# Nanobody substitutions at a helical face of ribosomal protein uL22

This site on the bacterial large ribosomal subunit protein uL22 mixes exposed aromatic and aliphatic side chains with charges of both signs, spread across helices and a loop. A binder has to cover the greasy patches while leaving the polar groups between them either paired or in water. Here the binder is a 121-residue nanobody (VHH). All structures and outcome labels come from computation, not from measurement.

Target sequence: MAARAIARFVRLGPRKVGRVLDLIRGKGILEAYQILKFTRRRATKAVENVLKSAVANTRTPGDEPNLYIAETYVGGGPVLKRMRPRAMGRAAIYKRKTCHIYIVVESRKVSARR

Starting nanobody: EVQLVESGGGVVQPGGSLRLSCAASGFTGSINLEYWYRQAAGIERELIASINSYGRTRYVDSVKGRFTISRDNSENTMYLQMNSLRAEDTGLYYCAALVRPPSTGKIDEYWGQGTLVTVSS

Computed backbone of the complex, before any changes:
């Protein structure tokens, strides 16, 4: 069975999120949690939260050893413009990237060992 | 409700050993991930070791070769064997777990209250 989760409008650039997603793509969810706990990056918490939601959507408590991250995707979101005060009363515009995070979790039913 | 209780902290001389325990109760199903943090005075809490339900372990470099995390499934208890202790290992040690309760199905993180380890001459 497959389940998915999405986080939209995350205030992180898609490249930074994508690098964290690359660390866990294809991993079992238990290994992925360990990887994320030892990864000291800003995007890690956002990815972890989406993974937790995808697992919750499987509705299969106890099946965690068979669950793996089948798909990850990060899409670009709106660019937010921010005004910051500068010297002499001027303001400068800074751009903040956003993204959408998608994670799909599946069961390894066909890959069970005998 | 999920409860984690640490024990085994104490005072030990440099080069000595301690074994910490983390007993888990108040849940159904299996624990997905368990880990230890430590916190010295004035420093951020540091993740030091983890073990998953397959028994796969991970450690930070500062404790590799000295600390061993293990689990007793029959007692639902995680252990941290700490050897070759140093003054830098002094701190409050917390266990934590990721548990998926059947009531919500959401994986959440639970923490113990901490056990103090003091390494001094």
């Amino acid at each position: 069975m497959a389940a998915r989760a999405i986080a939209r409008f995350v205030r992180l650039g898609p490249r930074k999120v994508g690098r964290v997603l690359d660390l866990i793509r294809g991993k079992g969810i238990l290994e992925a949690y360990q990887i994320l706990k030892f990864t000291r990056r800003r995007a890690t918490k956002a990815v972890e939260n989406v993974l937790k939601s995808a697992v919750a959507n499987t509705r299969t408590p106890g099946d965690e050893p068979n669950l793996y991250i089948a798909e990850t995707y990060v899409g670009g979101g709106p660019v937010l413009k921010r005004m910051r005060p500068r010297a002499m009363g001027r303001a400068a515009i800074y751009k903040r990237k956003t993204c959408h995070i998608y994670i799909v979790v599946e069961s390894r039913k066909v890959s069970a060992r005998r | 409700e999920v409860q984690l209780v640490e024990s085994g902290g104490g005072v030990v001389q440099p080069g000595g050993s301690l074994r910490l325990s983390c007993a888990a109760s108040g849940f159904t199903g299996s624990i997905n991930l368990e880990y230890w943090y430590r916190q010295a005075a004035g420093i951020e809490r540091e993740l030091i070791a983890s073990i998953n339900s397959y028994g796969r372990t991970r450690y930070v470099d500062s404790v590799k070769g000295r600390f061993t995390i293990s689990r007793d499934n029959s007692e639902n208890t995680m252990y941290l064997q700490m050897n070759s202790l140093r003054a830098e290992d002094t701190g409050l040690y917390y266990c934590a777990a990721l548990v998926r309760p059947p009531s919500t199905g959401k994986i959440d993180e639970y923490w113990g209250q901490g056990t103090l380890v003091t390494v001094s001459s």

Numbering is sequential along each chain and follows no antibody scheme. Substitutions are always in the binder. Each trial is built on and compared with the reference, the best design so far.

## Trial 1: Y35V+Y59F

Note on Y35V+Y59F: predicted binding goes down sharply. In the reference, Y35 of CDR1 lies against target K37 and hydrogen-bonds to it, while Y59 of CDR2 only grazes target F38. The variant cannot be placed reliably. Valine lacks tyrosine's reach and hydroxyl, making Y35V the likelier cause, though it is not tested alone. Neither substitution is kept.

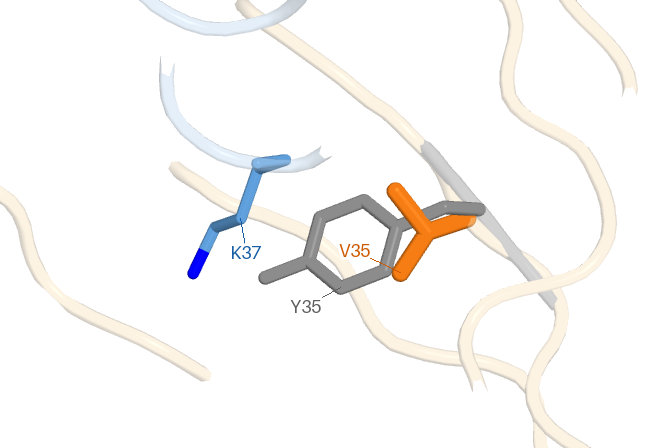
Y35V overlaid on the reference pose near target K37, with the old side chain gray, the new one orange and target residues blue. Each close-up shows one of several predicted models, with close polar atoms joined by dashes; only those that persist from model to model count as bonds in the text.

## Trial 2: N32P

On this prediction, N32P would make binding weaker. N32 of CDR1 rests against target L30 and E64, and the variant's binding geometry is uncertain. Proline restricts the backbone and removes its amide hydrogen, which may distort the loop. The reference stands.

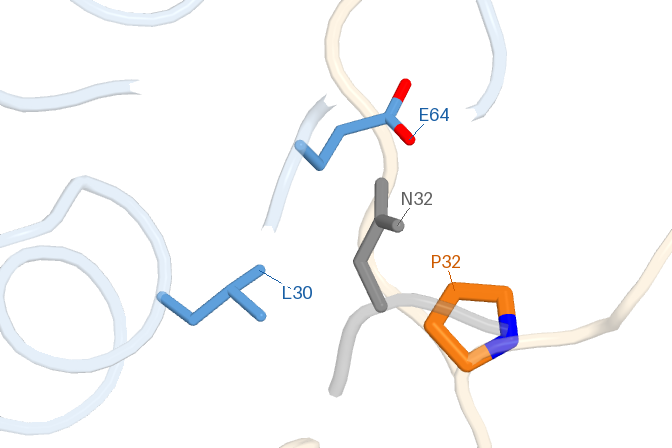
N32P overlaid on the reference pose, with target L30 and E64.

## Trial 3: S50R

Flag on S50R: a large affinity loss is predicted. S50 of CDR2 hydrogen-bonds to target Q34 and sits against target F38. No dependable complex emerges with arginine, which is probably too bulky for the space that serine fills. Serine stays.

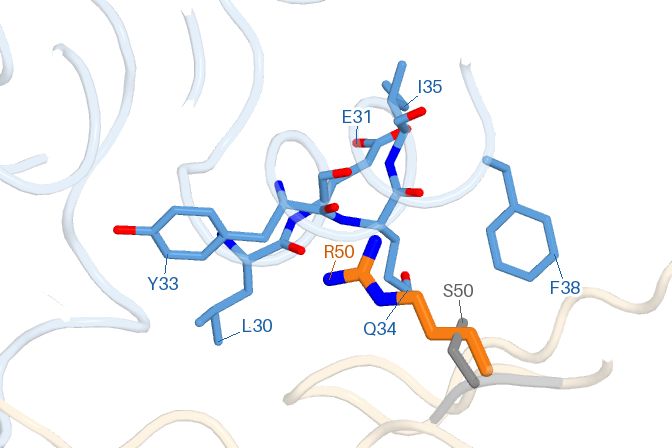
S50R overlaid on the reference pose, with target residues including Q34 and F38.

## Trial 4: L33R

Variant L33R is annotated as strongly affinity-lowering in the prediction. L33 of CDR1 nestles against target Y33 and Q34. The variant has no trustworthy placement, but burying a long, charged side chain where leucine fits would plausibly be costly. It is dropped.

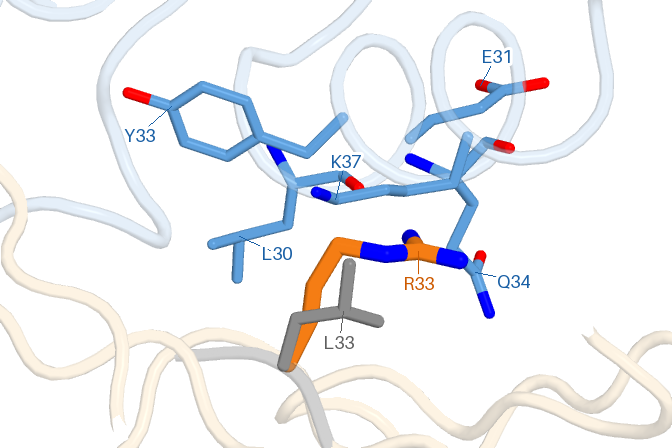
L33R overlaid on the reference pose, near target Y33, Q34 and K37.

## Trial 5: N52R+L98F

Note on N52R+L98F: computed binding falls steeply. N52 of CDR2 touches and hydrogen-bonds to target Q34, and L98 of CDR3 leans on target Y33. Both replacements are larger, so crowding is a reasonable guess. Their effects cannot be separated, and the new contacts are unresolved. Neither is kept.

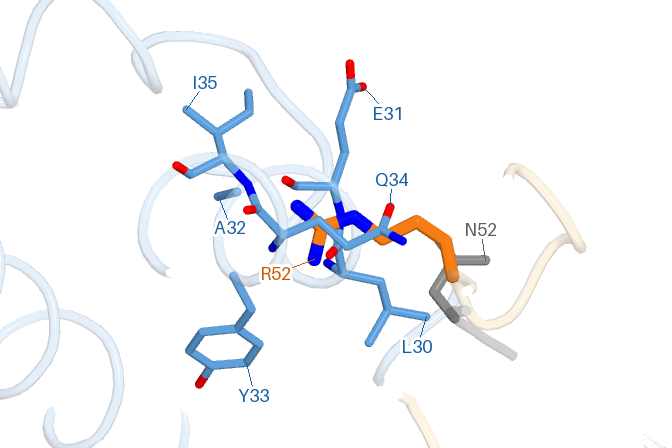
N52R overlaid on the reference pose, near target L30, E31 and Q34.

## Trial 6: Y59V

On this prediction, Y59V would make binding essentially no different. Tyrosine and valine both just brush target F38, so the ring at this CDR2 position seems dispensable. That supports Y35V as the main problem in trial 1. The reference is unchanged.

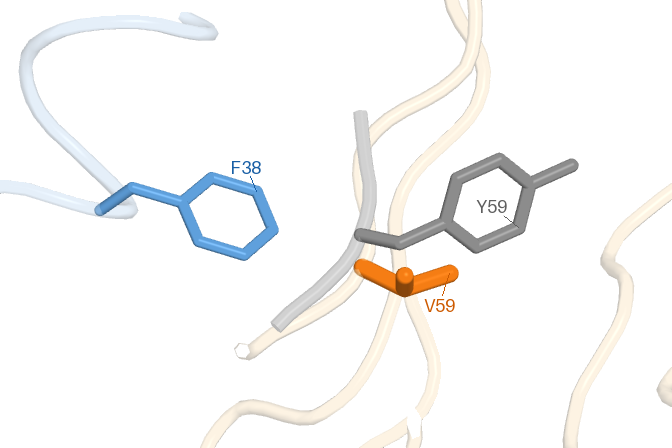
Y59V beside target F38.

## Trial 7: R100K+I107V

Flag on R100K+I107V: predicted affinity loss. In CDR3, R100 forms a salt bridge with target E64 and hydrogen-bonds to target T58 and the backbone of V55 and T60. Binder I107 covers target Y33, K52 and V55. The variant's pose is uncertain. Lysine keeps the charge but probably cannot reproduce arginine's spread of hydrogen bonds, although this trial does not isolate it. Both are dropped.

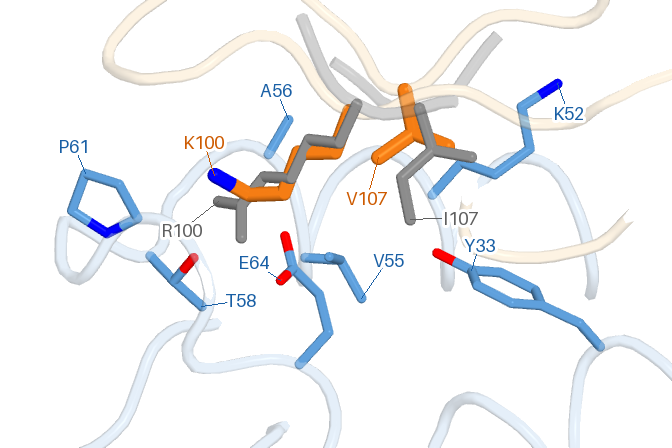
R100K+I107V with target residues including Y33, V55, T58 and E64.

## Trial 8: G105V

Variant G105V is predicted to be affinity-preserving. Glycine at this CDR3 position hardly reaches target A56, whereas valine settles against it. The added contact brings no evident benefit, so the reference keeps glycine.

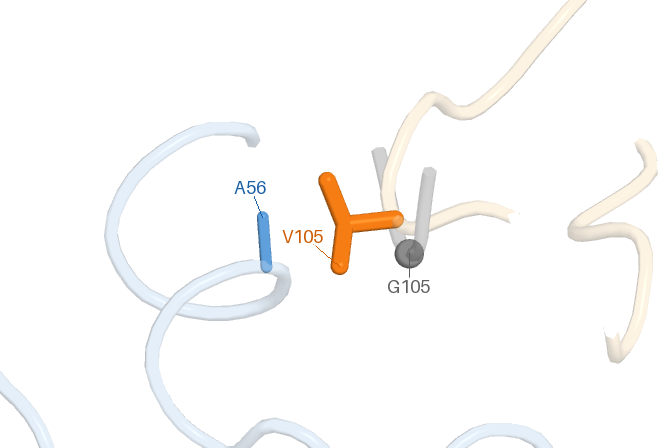
G105V beside target A56.

## Trial 9: Y54T

Note on Y54T: predicted binding goes up. Y54 of CDR2 lies on target L30 and P65 and hydrogen-bonds to the P65 backbone. Threonine merely skims L30, while binder R56 gains packing against target E31. The lost contacts do not explain an improvement, though a smaller residue may let the loop seat more comfortably. Y54T enters the reference.

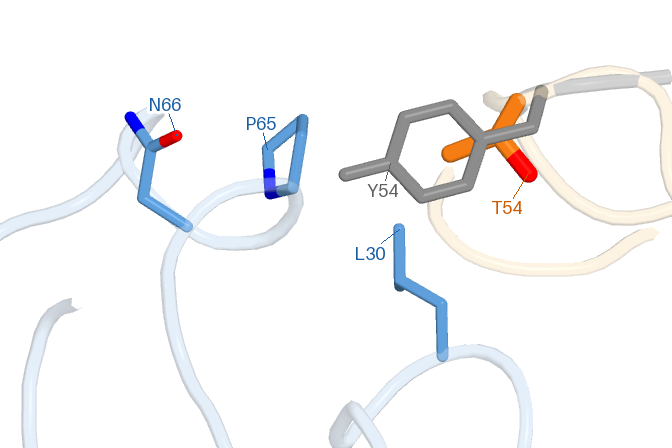
Y54T with target L30, P65 and N66.

## Trial 10: N52D

On this prediction, N52D would leave binding about the same. Aspartate keeps this CDR2 position's contact with target L30 but loses the packing and hydrogen bond to target Q34. Binder S50 also loses its hydrogen bond to Q34, and binder R56 its salt bridge to target E31. These polar links may be worth little more than the bonds to water they replace. Asparagine stays.

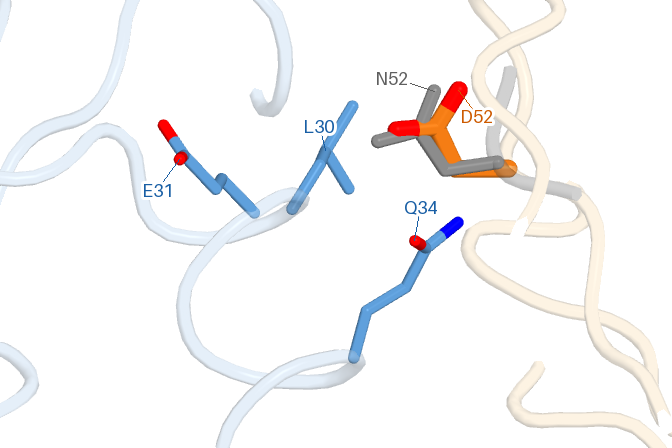
N52D with target L30, E31 and Q34.

## Trial 11: L98V+E109P

Flag on L98V+E109P: a large computed affinity loss. In CDR3, L98 contacts target Y33 and E109 forms a salt bridge with target K37. The variant finds no convincing pose. Valine shortens the hydrophobic reach, while proline removes the charge and constrains the backbone, so either could be responsible. Neither is kept.

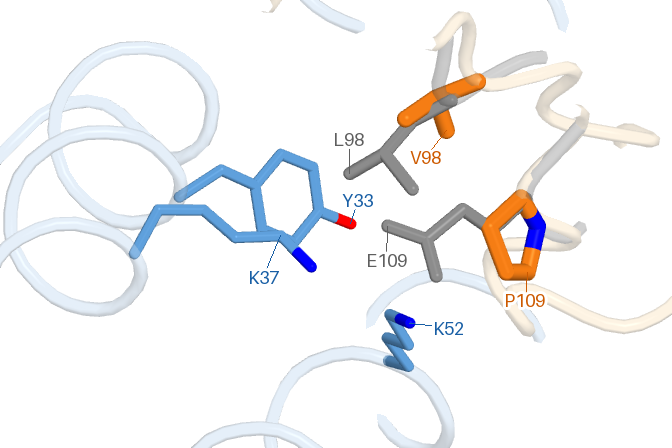
L98V+E109P overlaid on the reference pose, with target Y33, K37 and K52.

## Trial 12: Y59M+E109Y

Variant Y59M+E109Y is annotated as sharply lowering predicted affinity. Its contacts cannot be assigned, but tyrosine has no charge to replace the salt bridge from binder E109 to target K37. Since binder Y59 scarcely meets target F38 and tolerates valine, E109Y is the stronger suspect. The reference stands.

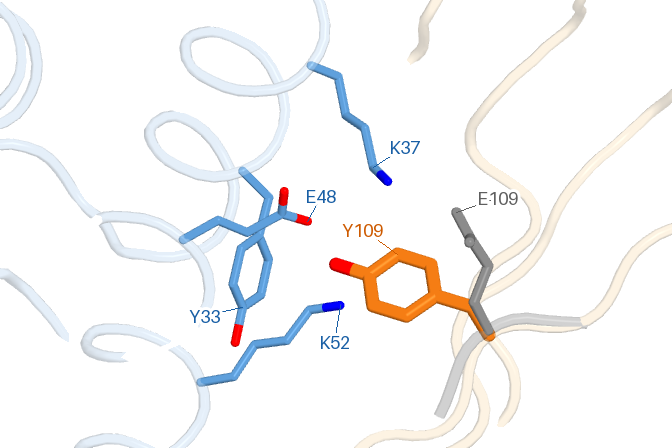
E109Y overlaid on the reference pose, with target Y33, K37, E48 and K52.

## Trial 13: S30N+N32L

Note on S30N+N32L: modelled binding goes up. In CDR1, N30 preserves serine's hydrogen bond to target E64. Binder L32 keeps the contacts with target L30 and E64 but not Y33, and binder I107 picks up packing against target K52. Leucine against leucine is plausibly a better hydrophobic match, but the gain belongs to the pair. Both join the reference.

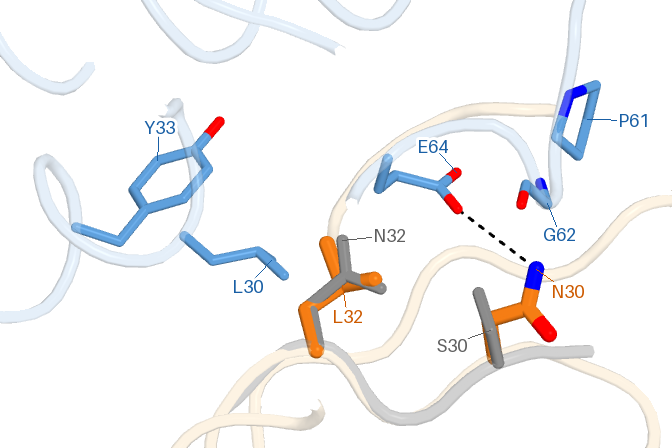
S30N+N32L with target residues including L30, Y33 and E64.

## Trial 14: S53M+G105M

On this prediction, S53M+G105M would make little difference to binding. Both original residues are marginal to the interface. M53 of CDR2 now reaches target L30 and P65, and M105 of CDR3 reaches target R59 and P61. Salt bridges appear from binder E44 to target R40 and from binder R58 to target E31, while binder R100 loses its packing on P61. The cost of ordering flexible methionines may offset the additions. Neither is kept.

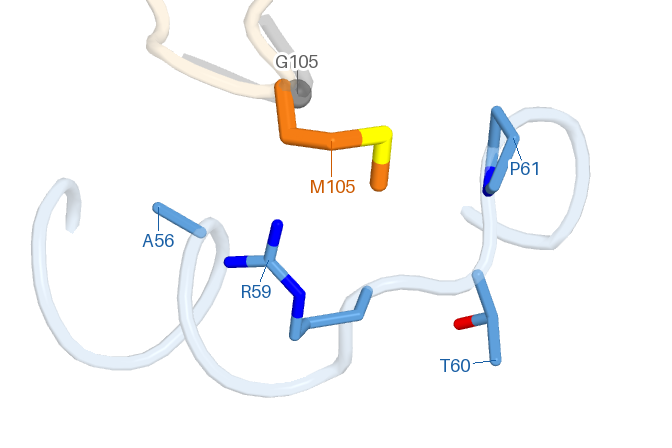
G105M with target A56, R59, T60 and P61.

## Trial 15: I107V

Flag on I107V: no real change in expected affinity. Valine holds on to target Y33 and K52 but no longer reaches V55. This tolerance in CDR3 points to R100K as the source of the loss in trial 7, although the reference has since changed. Isoleucine stays.

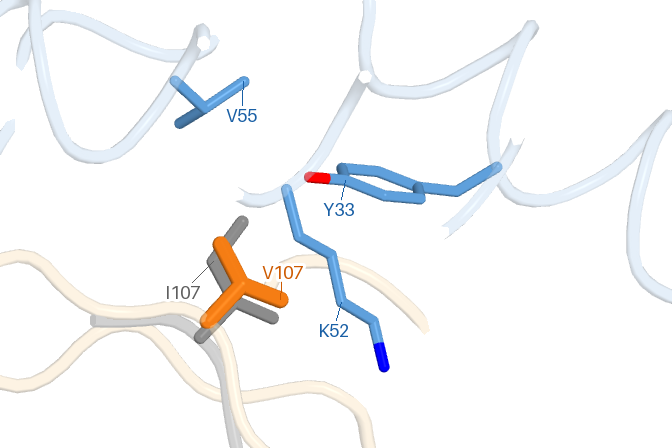
I107V with target Y33, K52 and V55.

## Trial 16: S50K+R100K

Variant S50K+R100K is computed to be strongly affinity-lowering. No reliable pose is available. Lysine puts a long cation where binder S50 meets target Q34 and F38, and also replaces the arginine that ties CDR3 to target V55, T58 and E64. Trials 3 and 7 suggest that both substitutions could contribute. Both are dropped.

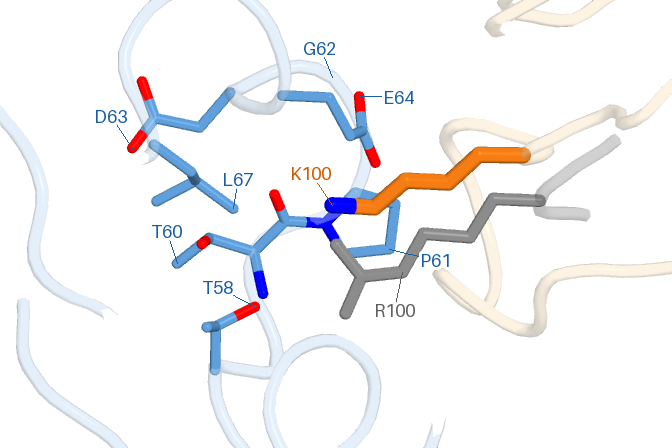
R100K overlaid on the reference pose, near target T58, T60, P61 and E64.

## Trial 17: N52D+Y59L

Note on N52D+Y59L: predicted binding stays put. In CDR2, D52 again keeps target L30 and gives up Q34, while L59 loses tyrosine's faint contact with target F38. This agrees with the tolerance seen at each position separately. The reference is unchanged.

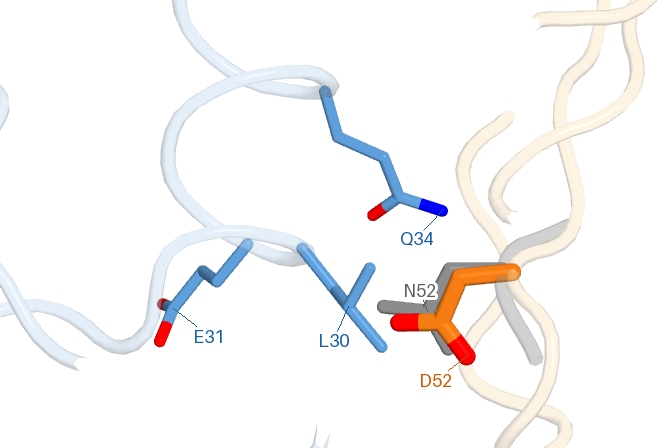
N52D with target L30, E31 and Q34.

## Trial 18: R56S+K106R

On this prediction, R56S+K106R would leave binding much as it is. Serine in CDR2 forfeits arginine's packing and salt bridge with target E31, but its backbone still hydrogen-bonds to target Q34. In CDR3, lysine and arginine alike only graze target A56. As in trial 10, the E31 salt bridge appears expendable. Neither substitution is kept.

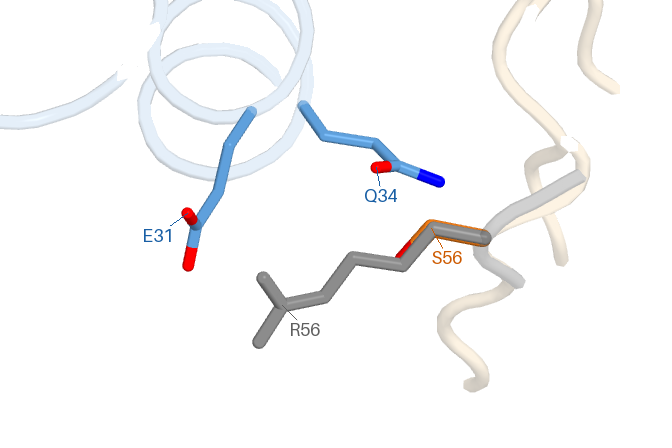
R56S with target E31 and Q34.

## Trial 19: P101D+P102R

Flag on P101D+P102R: predicted affinity gain. In CDR3, position 101 goes from no lasting contact to a light touch on target P61, and position 102 just brushes P61 before and after. These contacts do not explain the result. Replacing consecutive prolines may relax the loop beside binder R100, but neither substitution is tested alone. Both are carried forward.

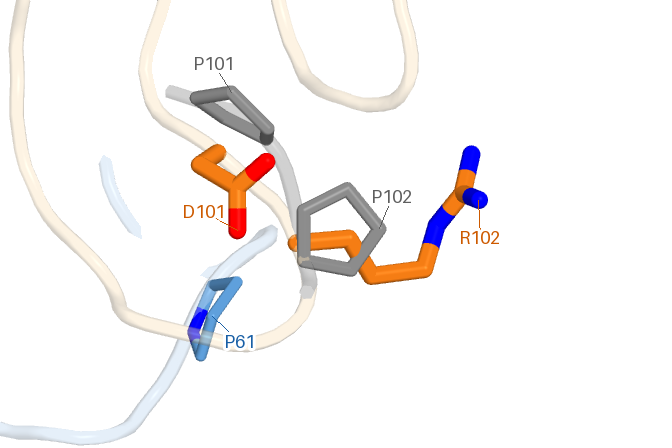
P101D+P102R beside target P61.

## The best design and what the target wants

The best design is S30N+N32L+Y54T+P101D+P102R. It is predicted to bind far better than the start, with moderate confidence in its modelled interface.

Final nanobody: EVQLVESGGGVVQPGGSLRLSCAASGFTGNILLEYWYRQAAGIERELIASINSTGRTRYVDSVKGRFTISRDNSENTMYLQMNSLRAEDTGLYYCAALVRDRSTGKIDEYWGQGTLVTVSS

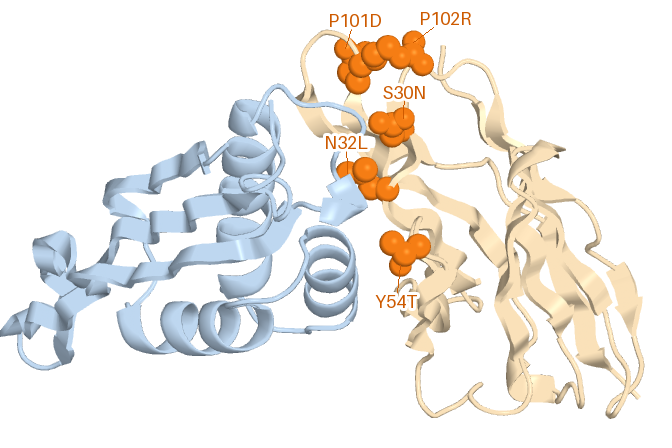
The final complex, with the target pale blue, the binder pale orange and side chains that differ from the start as orange spheres.

The predictions favor specific polar partners for two parts of the target. Target K37 is met by a tyrosine at binder position 35 and a glutamate at 109. The target stretch from V55 to E64 is held by an arginine at binder position 100, which supplies both charge and hydrogen bonds. Every variant that replaces one of these fares worse, though always alongside a second substitution.

Between these anchors, the predictions favor aliphatic side chains of moderate size: leucines at binder positions 33 and 98 and isoleucine or valine at 107, all against target Y33. Binder position 50 appears to need a small residue such as serine beside target Q34 and F38. At the binder's rim, the favored choices are N30 together with L32, threonine over tyrosine at 54, and D101 with R102 in place of prolines.

The predictions disfavor arginine at binder position 33, long cations at 50 and proline at 32, as well as the bulkier pair N52R+L98F. They give little reward for extra contacts from binder positions 53 and 105, a ring at 59, or a salt bridge to target E31.